The binder covers a surface of strands and loops on a polymorphic toxin type 30 domain-containing protein from Bacillota. That surface is rich in arginine and lysine, with a few hydrophobic side chains along one edge.

Target sequence: MEILIRGTTVDDIISRVPAYAERRELIPVKGKVEAGFEYKWIQNEETWRVRVHGPDPTAIGSNARNNWIVRVQKGKKSLDSNGNWHTGGIYKKESPYYSEEIINDTHIPIQALRRII

Starting minibinder, 87 residues: LLFYDVDYLLIYLKEEYGKKDKKKYRRLLELFYNAVLEKKEKDEDDDDGYIEFYSDNVEYIVDEFSDGLTYKEALNEIKKFLKEIDQ

In silico complex, binder last:
């Protein structure tokens, strides 16, 4: 799960999630994100979250605006497209860690398949 | 329940409970407000970037909270919805 490349399919991502993981569906909002889900599990005493959702035309970041994306979290850190882990501080505008570029890169573009439904 | 951002959860709560059960709607907004406040006070290293709270065995999660709003702005938005109940 630590290395995701652009173009990875939703099915490939699901195949990497442990069978015991808890799945939740995103509550849709018309005109924003209309489809998505999250898998959550505990591995080696850390909470893992894998979230997939469709494009959000109102998103500030281009990755989430234009693509289906995946986000991967291990404990309190988020994975970027190069395999680097970042603190939650990247999301806080008041934080010295805030970075719109890194935020965008933690939303990794993927390809949606017909089996999403 | 998984929500993309603050507005998703606020719209959902208003549509589900705003007319049908004002007491539950107010309670959920207050729980949400307190969850945001708690997150606002965490160190950056301890903040996982999500807002979550529980009510009646239901977990509410906001996934993209920090994308577009500060915690202060989110608190103000929730207060706005709370004030609308009394009008």

All structures and outcomes here are model predictions, untested by experiment. Each step makes substitutions in the template, the best binder so far.

Should we worry that E44→D, in the binder's second helix, wrecks binding? No, predicted binding is about the same, so the template stays. Glutamate rests against the target's G89, S95 and Y97, whereas the shorter aspartate forms a salt bridge with its K92. Binder D46 meanwhile loses its bridge to target K76, perhaps cancelling the gain.

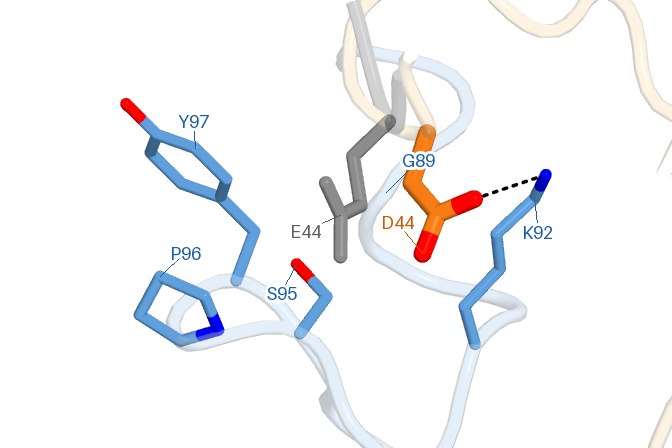
E44→D near target G89, K92, S95 and Y97, with the old side chain gray, the new one orange and target residues blue. Throughout, dashed lines are the polar contacts of just the one model drawn; the text goes by what most predictions agree on, which may be fewer bonds.

Do L1→G and E44→Q make a weaker binder? Yes, the prediction is weaker, with no reliable placement on the target. L1, in the first strand, only grazes target R24 and I27, while glutamine keeps E44's size but removes its charge. Either change could be responsible.

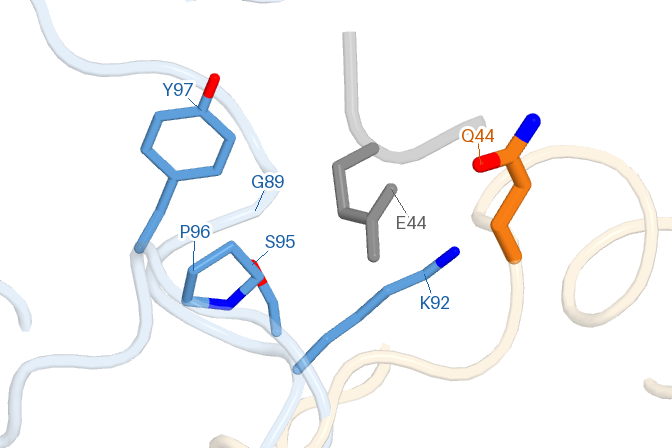
E44→Q on the template's pose, near target G89, K92, S95 and Y97.

What does Y71→Q, in the third helix, do to affinity? It lowers it in the model, and docking becomes uncertain. The tyrosine lies against target K92, and its ring may support the lysine's long chain in a way glutamine cannot.

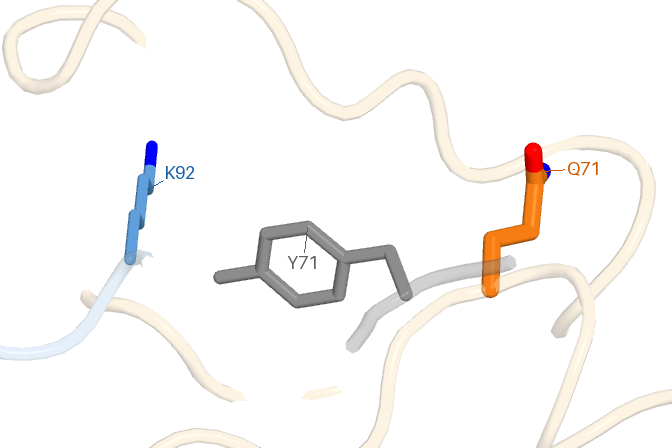
Y71→Q beside target K92.

Could the loop substitution G68→T spoil binding? No, it should enhance it, and the variant becomes the template. Glycine's backbone hydrogen-bonds to target K93, but threonine finds no lasting partner, and binder D5 and D46 lose salt bridges. The contacts do not explain this gain.

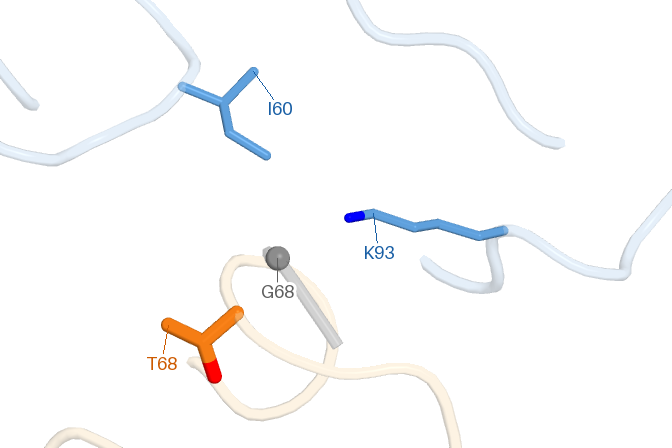
G68→T with target I60 and K93.

Does D48→Y, in the loop after the second helix, weaken the binder? No, it is predicted to be equivalent, and we keep the template. Aspartate touches target K76 and makes a backbone hydrogen bond with Q73; tyrosine merely brushes target K92. The binder shifts, and its D7 gains a bridge to target K32, which may offset the losses.

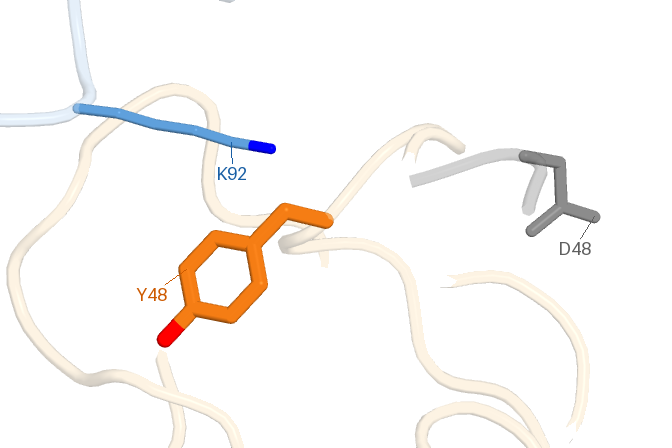
D48→Y beside target K92, with the old binder laid onto the new pose.

How do L37→K and E44→G, both in the second helix, affect affinity? The computed affinity falls, and no convincing complex emerges. L37 has no regular target contact, while E44 sits against target G89, S95 and Y97. Glycine removes that side chain and may loosen the helix, though the new lysine could also be at fault.

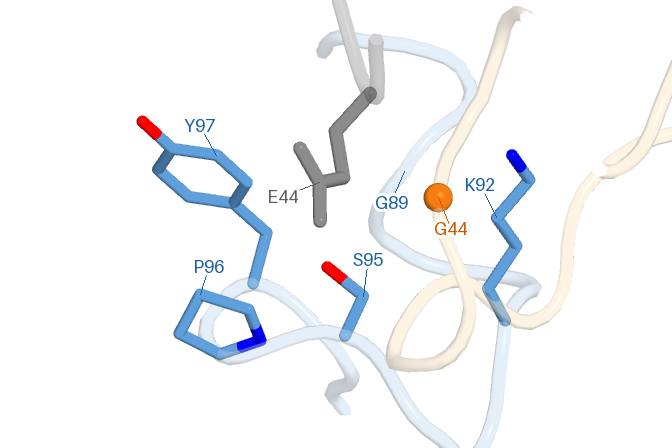
E44→G on the template's pose, near target G89, K92, S95 and Y97.

Is E59→F, in the third strand, cause for concern? Yes, binding is predicted to worsen, leaving the pose in doubt. Glutamate forms salt bridges with target R24 and K40. An uncharged ring cannot replace those, which probably explains the loss.

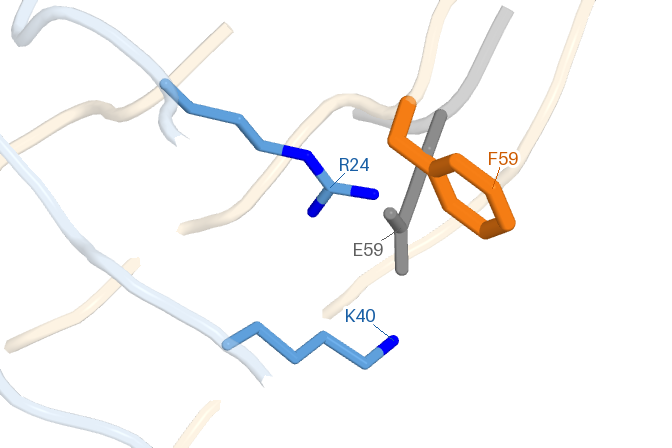
E59→F near target R24 and K40.

Is the binder weaker with Y12→F in its first helix? No, the model rates it about equal, so the template stands. Tyrosine presses on target I27, while phenylalanine only skims it. Binder D7 gains a bridge to target K32 as binder E64 lets go of target R71 and H107, so the hydroxyl seems dispensable.

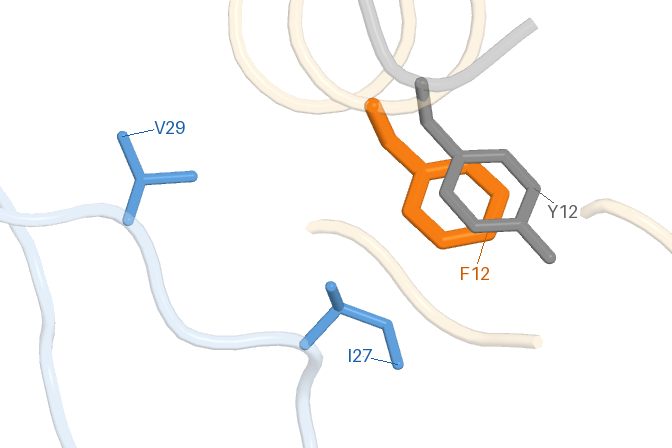
Y12→F near target I27 and V29.

What happens to affinity with Y4→E and I61→E? It is predicted to rise, giving a new template. In the first loop, Y4 contacts target V33, H53 and D56; E4 instead touches L26, bridges to R51 and hydrogen-bonds to H53. On the third strand, I61 simply leans on target R24, whereas E61 bridges to R24, K40 and R49, despite the like charge of target E38 nearby. Matching this basic surface with acids likely helps, but neither substitution can be credited alone.

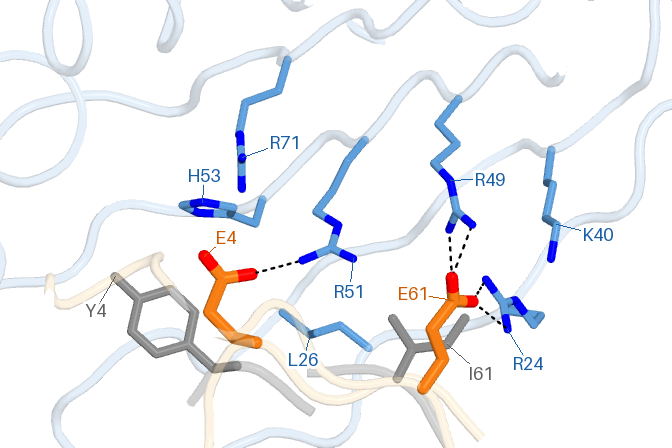
Y4→E and I61→E among target R24, L26, K40, R49, R51 and H53.

Might E44→N and D45→E, in the second helix, damage binding? Yes, predicted binding is far worse, with no dependable pose. E44 now only grazes target K92 and D45 has no stable partner, so lost contacts hardly explain the drop. The pair does remove a negative charge near a basic surface.

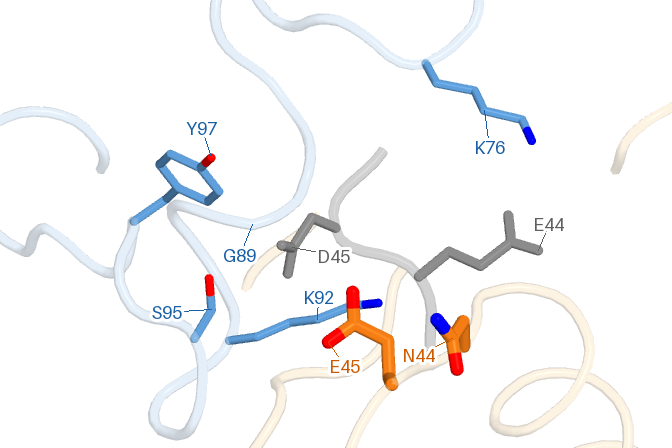
E44→N and D45→E on the template's pose, near target K76, G89 and K92.

Do E59→A and F65→L leave a weaker binder? Yes, much weaker in the model, which cannot place it firmly. Alanine gives up E59's bridges to target R24 and K40, while leucine replaces a loop ring nestled against target Y91 and K92. The earlier result at 59 implicates the lost acid, but the ring may matter too.

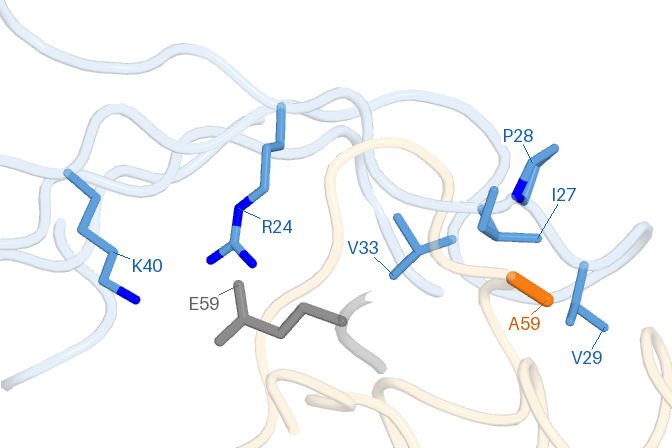
E59→A on the template's pose, near target R24, I27 and K40.

What do E44→G and D45→S do to affinity? They lower the predicted affinity sharply, and docking is unresolved. Neither original residue grips the target, but the pair removes negative charge and may destabilize the helix end. Every variant without an acid at 44 has fared worse, although each carries another substitution.

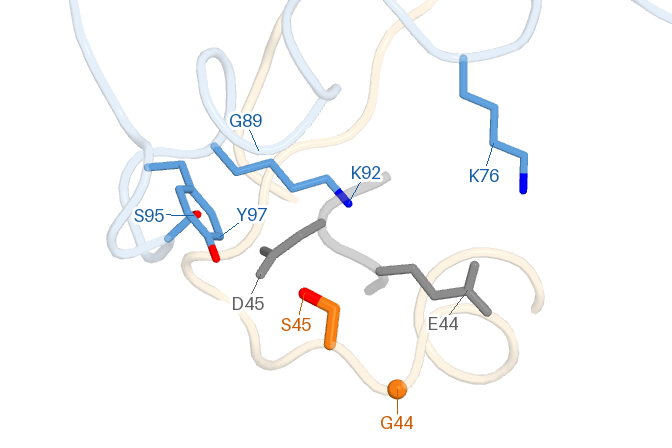
E44→G and D45→S on the template's pose, near target K76, G89 and K92.

Should we fear for binding with the loop substitutions D46→T and D47→V? No, they seem to leave modelled binding alone, and the template is unchanged. Position 46 brushes target K76 either way. Position 47 trades a salt bridge with target K92 for a backbone hydrogen bond to K76, suggesting that this loop can do without some of its charge.

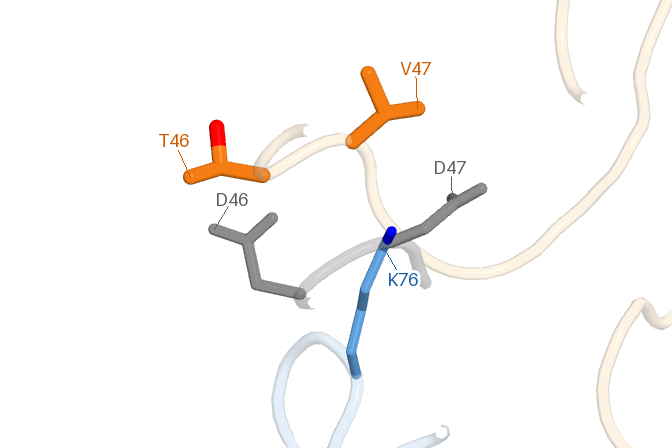
D46→T and D47→V near target K76, with the old binder laid onto the new pose.

Does D48→Q weaken the binder? No, it is predicted to be stronger, and it becomes the template. Aspartate hydrogen-bonds to target Q73 through backbone; glutamine also bonds to Q73 and reaches target G88, although binder D47 loses its bridge to K92. A longer, flexible polar side chain may fit here better than aspartate or bulky tyrosine.

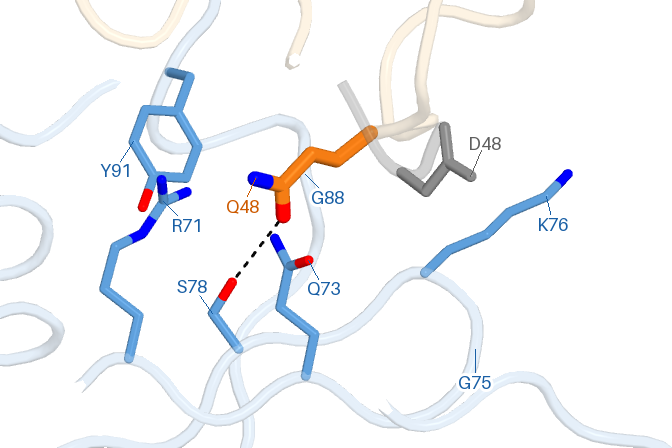
D48→Q near target Q73, K76, G88 and Y91.

How does affinity respond to L2→Q and D45→V? It drops steeply in the prediction, with no trustworthy pose. On the first strand, L2 nestles against target R24, L26, E38 and R51, and its backbone pairs with I27. Polar glutamine may suit that site poorly. D45 makes only glancing contacts, but valine removes its charge and favors helices less, so the cause remains open.

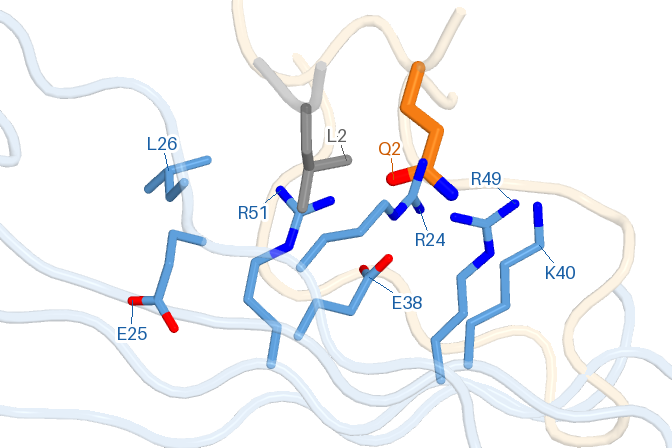
L2→Q on the template's pose, near target R24, L26, E38 and R51.

Could Y8→A and D45→E ruin binding? No, the model expects it to improve, and both enter the template. In the first helix, Y8 covers target V29, K32 and V33 and hydrogen-bonds to the V33 backbone; alanine touches only V29. Binder E4 now settles against target V33 and H53, and binder D5 bridges to K32, perhaps because the ring's removal makes room. E45 stays acidic and has no lasting contact, though it may contribute.

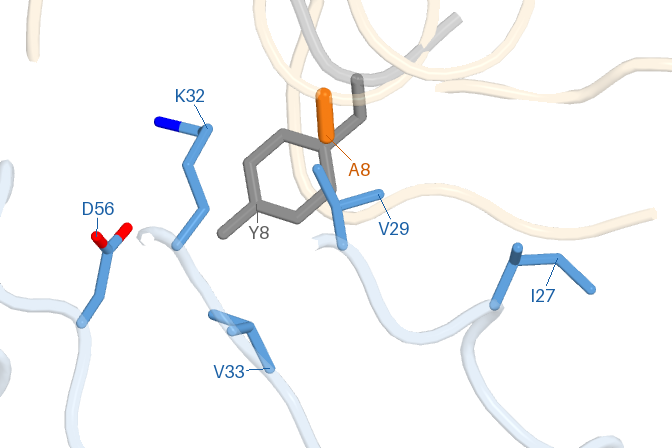
Y8→A near target V29, K32 and V33.

Is the binder weaker with the loop substitutions D47→G and D67→L? Yes, far weaker by prediction, and its placement is uncertain. D47 only skirts the target around K76, and D67 lightly meets target I60, Y91 and H107. Such faint contacts explain little. Since valine is tolerated at 47 in an earlier pair, glycine's flexibility or the change at 67 may be the cause.

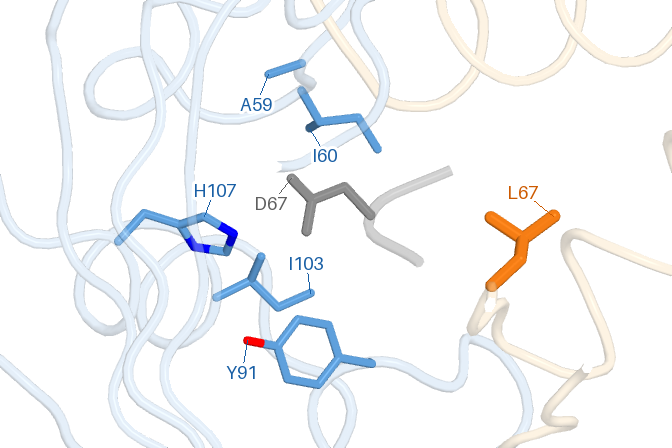
D67→L on the template's pose, near target I60, Y91 and H107.

The best design carries Y4→E, Y8→A, D45→E, D48→Q, I61→E and G68→T. It is predicted to bind far better than the start, with a confidently modelled interface.

Final sequence: LLFEDVDALLIYLKEEYGKKDKKKYRRLLELFYNAVLEKKEKDEEDDQGYIEFYSDNVEYEVDEFSDTLTYKEALNEIKKFLKEIDQ

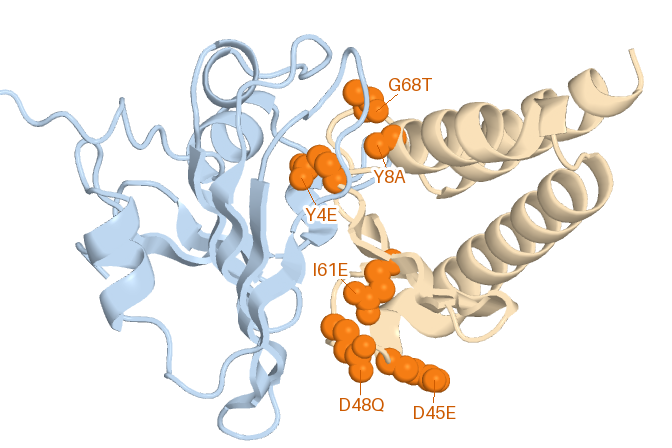
The final complex, with the target pale blue, the binder pale orange and side chains that differ from the start as orange spheres.

The predictions favor acids facing the target's basic strands: binder E4 at R51 and R71, E61 at R24 and K40, and D63 at R49, R51 and R71. Around them, binder D5, D43, E64 and E73 pair with target lysines.

They also favor hydrophobic contacts at the edges. Binder L2 lies on target L26 and pairs its backbone with I27, which binder L1, F3 and Y12 also cover. A small residue at binder position 8 and I11 meet target V29, while binder F65 rests on target Y91 and T68 on I60.

The models argue against removing the acids at binder positions 44 and 59 or the ring at 71, even though none holds a clear contact in the final complex. On evidence from paired substitutions only, they also discourage a polar residue at 2, glycine in or just after the second helix, and stripping the charge from 45 or 67.